# Mutating a helical minibinder against an endonuclease

The starting design is a 63-residue minibinder that rests its first and third helices against the target, an endonuclease.

Starting design: HSAKRLRMLKIIGLAALNAAITILEQEGPSTKRVERKIKEIKKMGPSVRAYRKAVRFAKRLLQ

Target sequence: MEENKHIVYMLKCKDNTFYTGYTNDLEHRLKMHKEGKGAKYTRGRGPFQVVYIEKHEEKQKAMQREYQIKQLSRIEKIQLIRNWLKEVIQNENTKEL

On binder helix 1, Met8, Ile11, Ile12, Ala15 and Ala19 cover a hydrophobic target surface that includes Leu26, Leu30, Val50, Trp84, Leu85 and Val88, with salt bridges at either end. Binder helix 3 lies along the target helix bearing Ile89 and Glu92.

All structures here are computed, and each effect on binding is a judgment drawn from a predicted interface, with nothing measured. Each mutant is compared with the parent sequence, the best design up to that point.

## 1. What happens on mutating binder Arg5 to Leu?

Predicted binding is about the same. Arg5, early in helix 1, donates a hydrogen bond to the backbone of target Leu97. A leucine side chain cannot do this and finds no lasting partner, so the bond appears dispensable. The parent sequence stays, as it does after any tie.

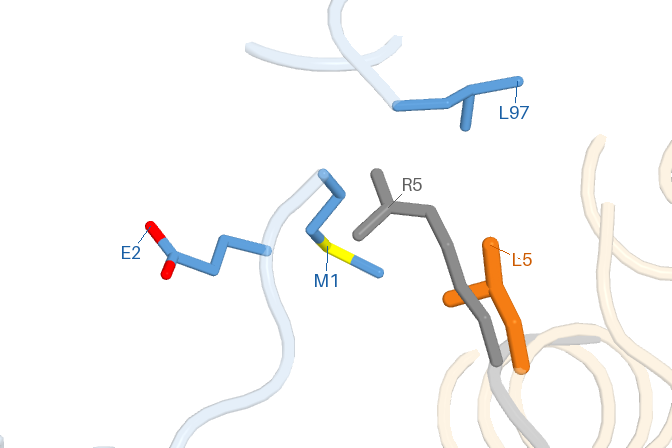
Binder Arg5 to Leu, with the old side chain in gray, the new one in orange, and target Met1, Glu2 and Leu97 in blue. Dashes in these pictures mark polar contacts in a single prediction; the discussion ignores those that don't recur across predictions.

## 2. How does binder Ala15 to Ile fare?

The mutation is computed to be neutral and is not kept. Ala15, midway along helix 1, sits against target Val50 and Trp84. Isoleucine also reaches target Val51 and Ile53, so there seems to be room for a larger hydrophobic group, but little reward.

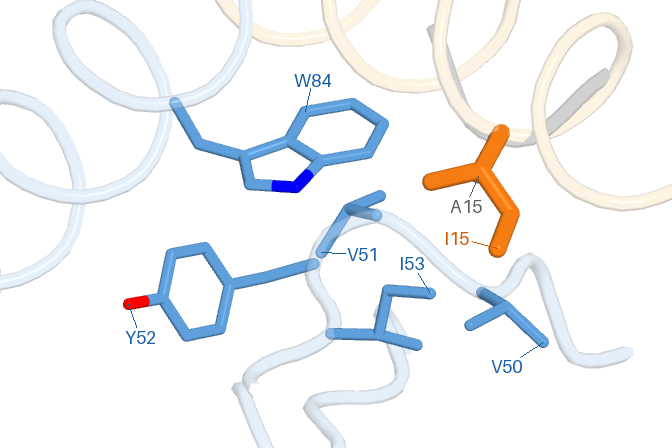
Binder Ala15 to Ile among target Val50, Val51, Ile53 and Trp84.

## 3. What do binder Arg5 to Met and Arg52 to Leu do together?

This mutant is predicted to bind about as well as the parent sequence, which stays. Met5 gives up the hydrogen bond to target Leu97, while Leu52 on helix 3 leans on target Glu92 as arginine does. Binder Val48 and Tyr51 also lose touch with target Leu97, at no evident net cost.

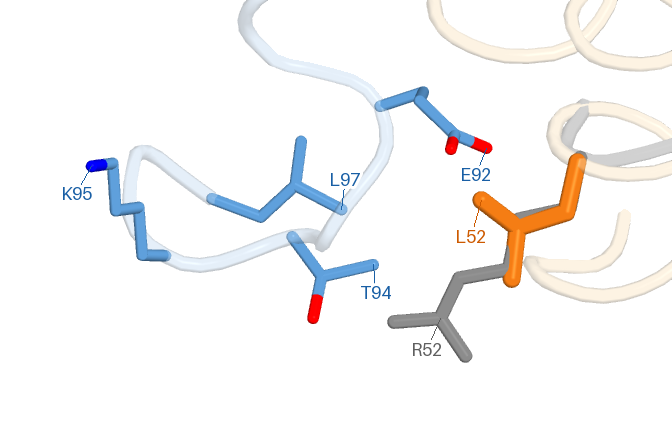
Binder Arg52 to Leu near target Glu92, Lys95 and Leu97.

## 4. What follows from binder Ala16 to Val with Gly45 to Glu?

The pair is computed to be favorable, and both mutations enter the parent sequence. On helix 1, Ala16 only grazes target Trp84, Leu85 and Val88, whereas the bulkier valine settles against them. Binder position 45, in a loop, has no stable target partner before or after. Binder Ile12 shifts from target Val88 to Ile53, and binder Arg52 gains a salt bridge to target Glu92. Fuller hydrophobic packing is a possible cause, but this mutant cannot separate the two mutations.

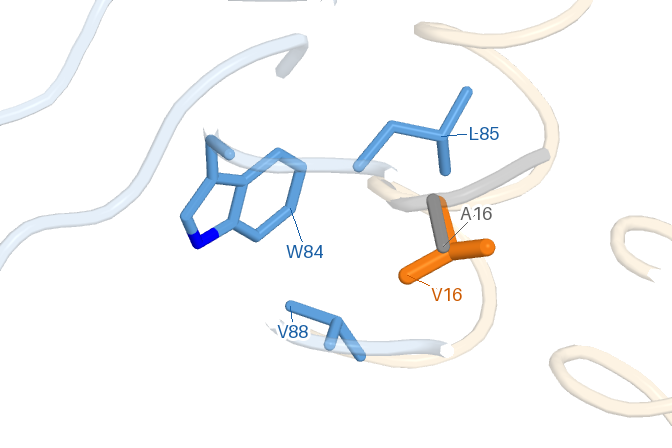
Binder Ala16 to Val beside target Trp84, Leu85 and Val88.

## 5. What is the effect of binder Tyr51 to His?

The mutant is predicted to bind worse, so tyrosine stays. Tyr51 on helix 3 rests on target Leu97, while the smaller, more polar histidine merely brushes target Glu92. Mutant 3 loses the same Leu97 contact without penalty, so the cause may lie elsewhere, perhaps in how tyrosine supports the binder's fold.

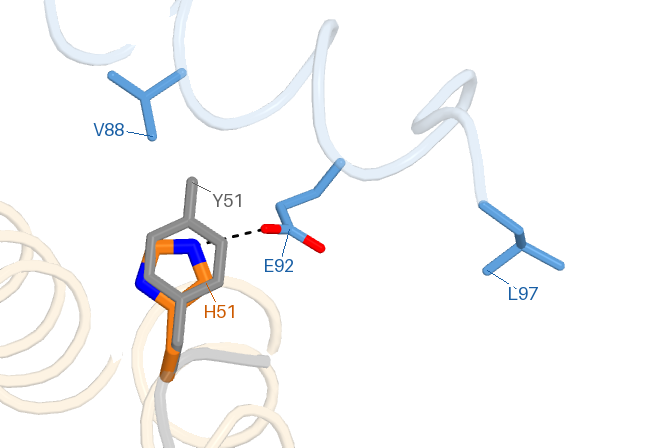
Binder Tyr51 to His with target Val88, Glu92 and Leu97.

## 6. How do binder Ile11 to Phe and Ala19 to Leu fare together?

They are computed to be strongly unfavorable, and neither is kept. On helix 1, Ile11 meets target Glu27 and Leu30, while phenylalanine meets target Leu26, Leu30 and Val50. Leu19 adds target Val51 and Ile81 to alanine's partners, Trp84 and Leu85. However, binder Ile12 comes away from target Ile53, and binder Ala15 from target Trp84. Added bulk at either site may unseat the helix.

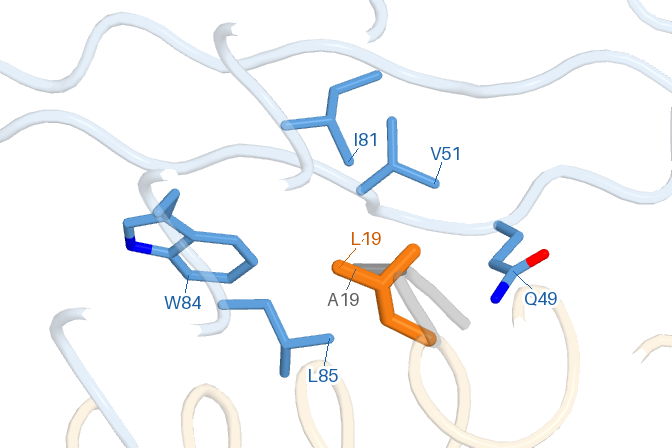
Binder Ala19 to Leu among target Val51, Ile81, Trp84 and Leu85.

## 7. What does binder Arg7 to Asp do?

Worse binding is predicted, and arginine stays. Arg7 on helix 1 forms a salt bridge with target Glu27. Aspartate still touches that glutamate but sets one negative charge beside another, probably turning attraction into repulsion.

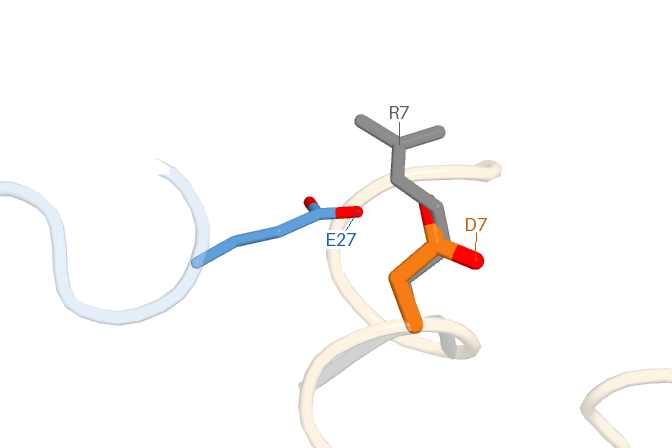
Binder Arg7 to Asp next to target Glu27.

## 8. What about binder Arg7 to Glu with Ile21 to Thr?

This pair is computed to be unfavorable and is dropped. Glu7 replaces the salt bridge to target Glu27 with a like-charge encounter. Further along helix 1, Thr21 loses isoleucine's faint touch on target Lys12. The resemblance to mutant 7 points toward the charge reversal, although threonine may contribute.

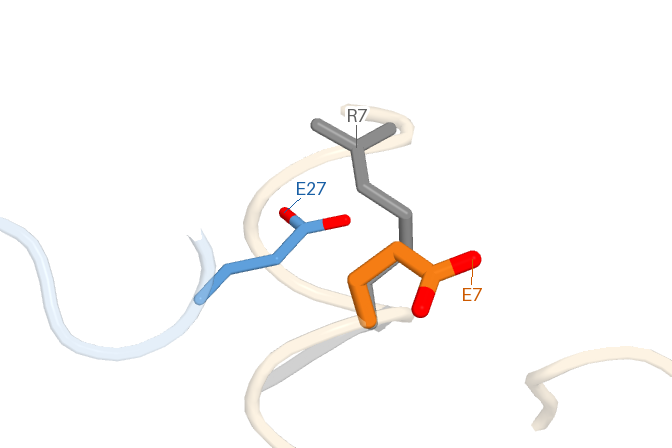
Binder Arg7 to Glu next to target Glu27.

## 9. What comes of binder Ala19 to Trp with Val55 to Tyr?

The mutant is predicted to bind far worse and is set aside. In the parent sequence, Ala19 lies against target Trp84 and Leu85, and Val55 on helix 3 against target Val88, Ile89 and Glu92. The mutant cannot be placed reliably on the target, so its contacts are unknown. Large aromatic rings plausibly overfill one or both sites.

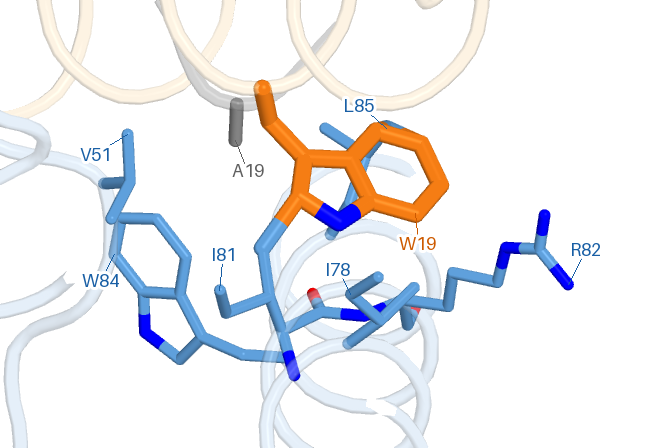
Binder Ala19 to Trp with target Ile81, Arg82, Trp84 and Leu85.

## 10. How does binder Ile21 to Lys fare?

It is computed to be strongly favorable, and Lys21 joins the parent sequence. Isoleucine just brushes target Lys12, lysine just brushes target Gln49, and binder Arg52 loses its salt bridge to target Glu92. These contacts do not account for the gain. A charged side chain may simply suit this rim of the interface better than a hydrophobic one.

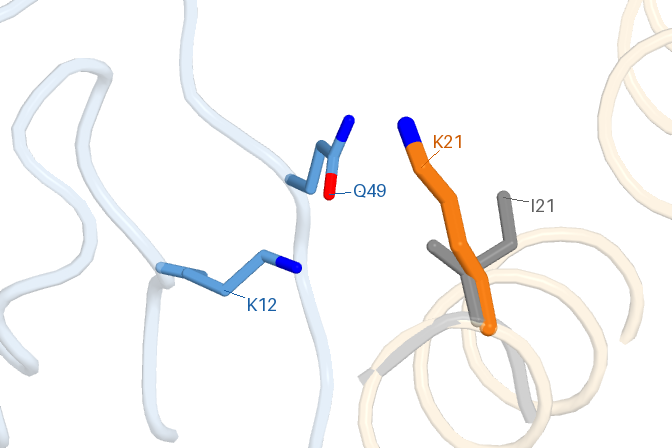
Binder Ile21 to Lys near target Lys12 and Gln49.

## 11. What happens on mutating binder Phe57 to Ala?

Predicted binding hardly moves, and phenylalanine stays. Neither side chain at this helix 3 position engages the target, which probably explains the tolerance. A hydrogen bond from binder Lys4 to target Asn4 disappears without apparent cost.

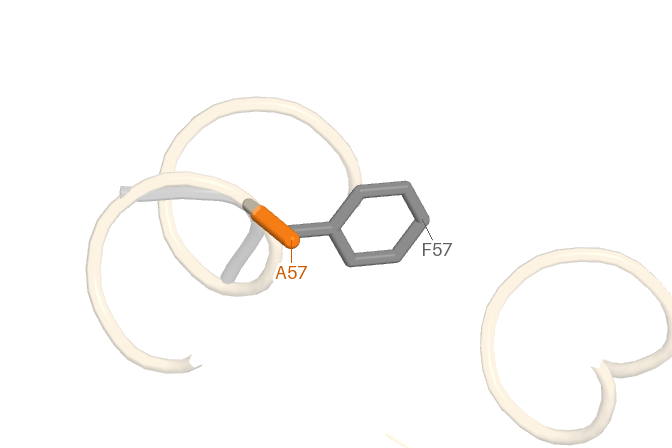
Binder Phe57 to Ala, with no target residue close enough to be drawn.

## 12. What is the effect of binder Arg52 to Lys?

The mutation is computed to be neutral and is not adopted. Arg52 now only skims target Glu92, and lysine makes fuller contact with it. Both are long and positively charged, so they may be interchangeable here.

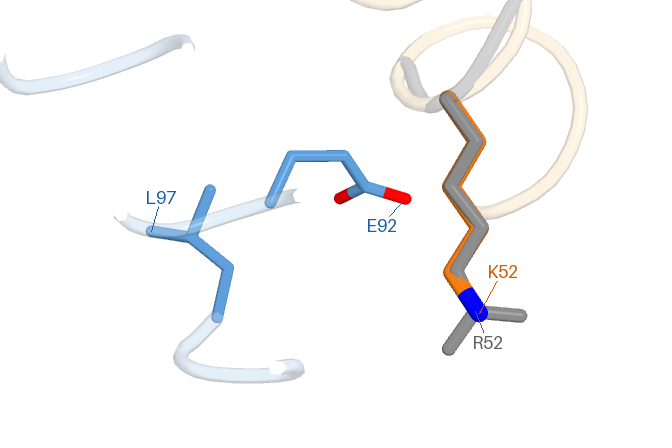
Binder Arg52 to Lys beside target Glu92 and Leu97.

## 13. What does binder Arg56 to Tyr do?

The mutant is predicted to bind much like the parent sequence, which stays. Arg56 on helix 3 forms a salt bridge with target Glu92, and tyrosine lies against that residue instead. Either packing compensates or the salt bridge adds little.

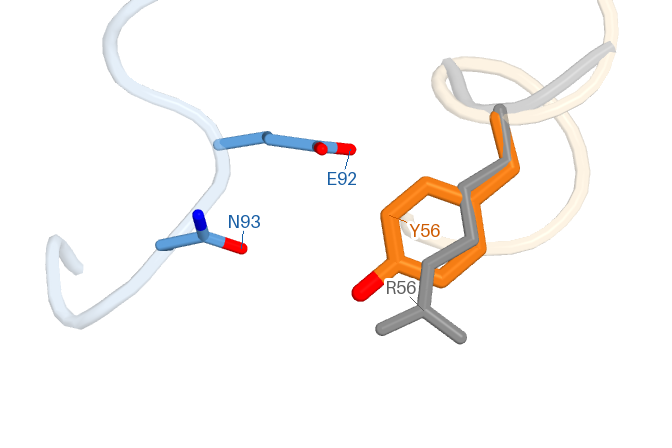
Binder Arg56 to Tyr near target Glu92 and Asn93.

## 14. What about binder Arg56 to Trp?

This too is computed to be neutral, and arginine remains. Tryptophan gives up the salt bridge to target Glu92 and makes no persistent contact in return, suggesting that the bridge contributes little.

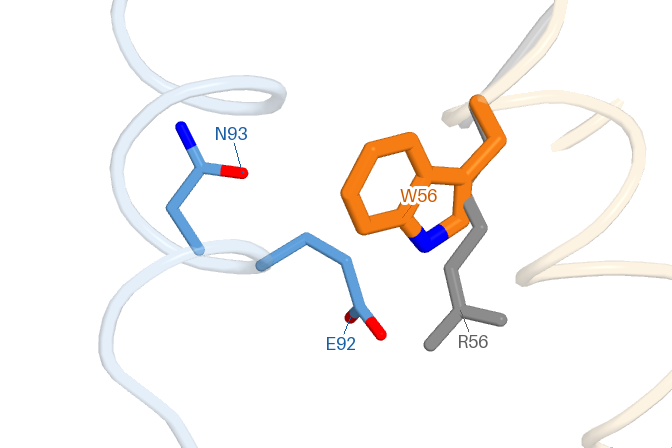
Binder Arg56 to Trp near target Glu92 and Asn93.

## 15. What follows from binder Pro29 to Arg?

The mutant is predicted to bind better and becomes the parent sequence. Position 29 lies in the loop after helix 1, where neither residue holds on to the target. Elsewhere, binder Arg5 gains a salt bridge to target Glu2. Any benefit seems indirect, perhaps through loop flexibility or overall charge.

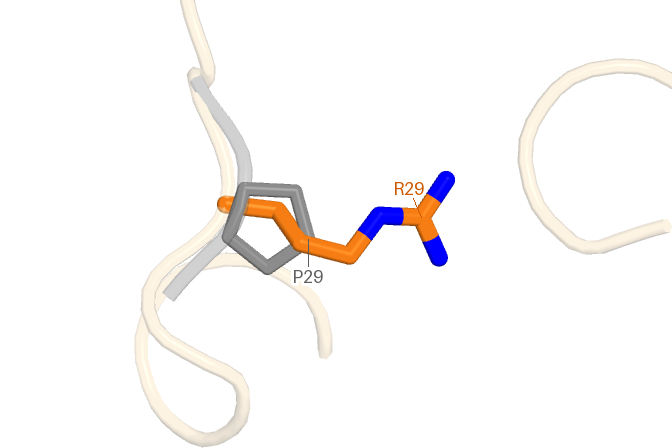
Binder Pro29 to Arg, with no target residue near enough to show.

## 16. How does binder Val55 to Thr fare?

Little change in binding is predicted, so valine stays. Val55 presses on target Ile89 and Glu92, while threonine, similar in shape but polar, only grazes target Val88 and Ile89. The salt bridges from binder Arg5 and Arg56 also lapse. Close hydrophobic packing at this position appears optional.

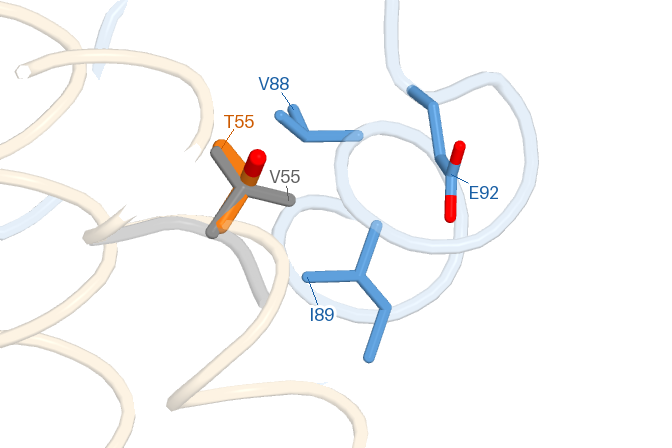
Binder Val55 to Thr beside target Val88, Ile89 and Glu92.

## 17. What happens on mutating binder Val16 to Ala?

The reversal is computed to be neutral, and valine is retained. Alanine draws back to a light touch on target Trp84, Leu85 and Val88, while binder His1 and Val48 pick up target Leu97 and binder Ser2 hydrogen-bonds to target Glu2. Valine seems unnecessary in this background, which cautions against crediting it alone for mutant 4.

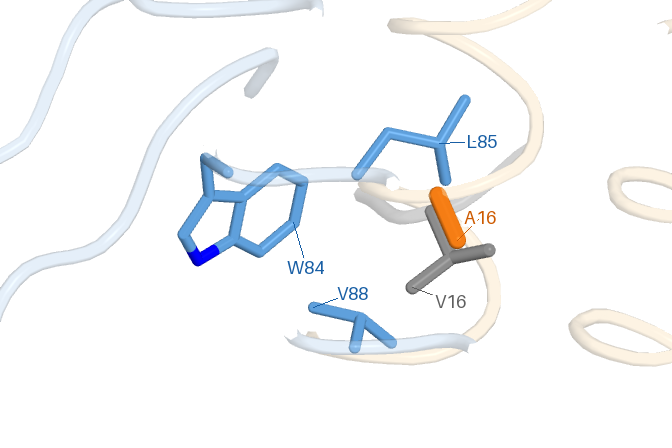
Binder Val16 to Ala beside target Trp84, Leu85 and Val88.

## 18. What is the effect of binder Thr22 to Ile?

Predicted binding is essentially unchanged, and threonine stays. Thr22 on helix 1 hydrogen-bonds to target Lys12 and rests on target Phe18. Isoleucine lacks the hydroxyl but lies against target Lys12, Phe18 and Val51, so nonpolar contact may offset the lost bond.

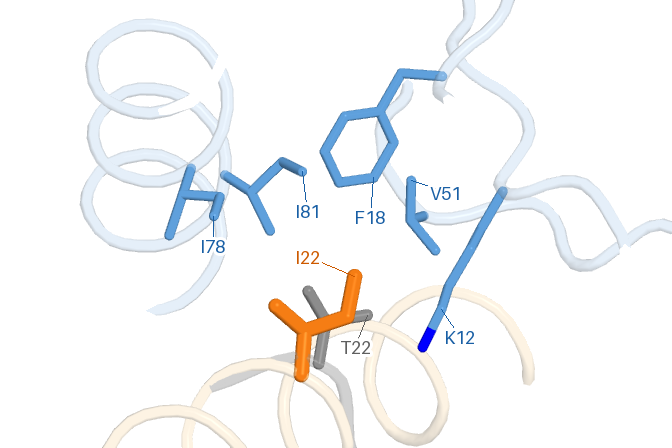
Binder Thr22 to Ile among target Lys12, Phe18 and Val51.

## The resulting design and what the target wants

The best design overall is mutant 15, which carries Ala16 to Val, Ile21 to Lys, Pro29 to Arg and Gly45 to Glu. It is predicted to bind far better than the starting design, with a confidently modelled interface.

Final design: HSAKRLRMLKIIGLAVLNAAKTILEQEGRSTKRVERKIKEIKKMEPSVRAYRKAVRFAKRLLQ

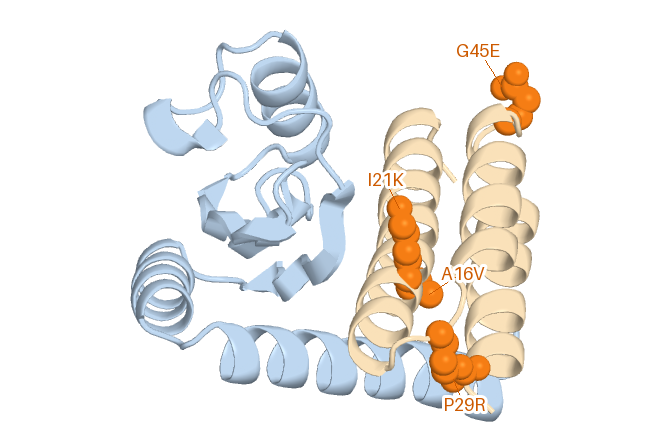
The final complex, with the target in pale blue, the binder in pale orange, and side chains that differ from the start as orange spheres.

The predictions favor a hydrophobic stripe on binder helix 1. Met8, Ile11 and Ile12 cover target Leu26, Leu30 and Ile53, while compact binder residues at 15, 16 and 19 gather around target Trp84. Binder position 15 accepts alanine or isoleucine, and position 16 alanine or valine. On helix 3, binder Val55, Lys59 and Leu62 extend the interface over target Ile89 and Leu85.

Polar contacts frame this stripe. Binder Arg7 pairs with target Glu27, binder Glu25 with target Lys12, and binder Glu27 with target Arg82, while binder Asn18 hydrogen-bonds to the backbone of target Val50. Of these, only Arg7 is tested. The predictions also prefer binder Lys21, Arg29 and Tyr51, although they make little or no contact in the final complex. Binder positions 5, 22, 52, 56 and 57 tolerate the replacements tried.

The computed results argue against an acidic residue at binder position 7 and against histidine at 51. They also discourage added bulk in the closely packed parts of the interface: both large predicted losses enlarge binder Ala19, though each also introduces an aromatic residue, at position 11 or 55.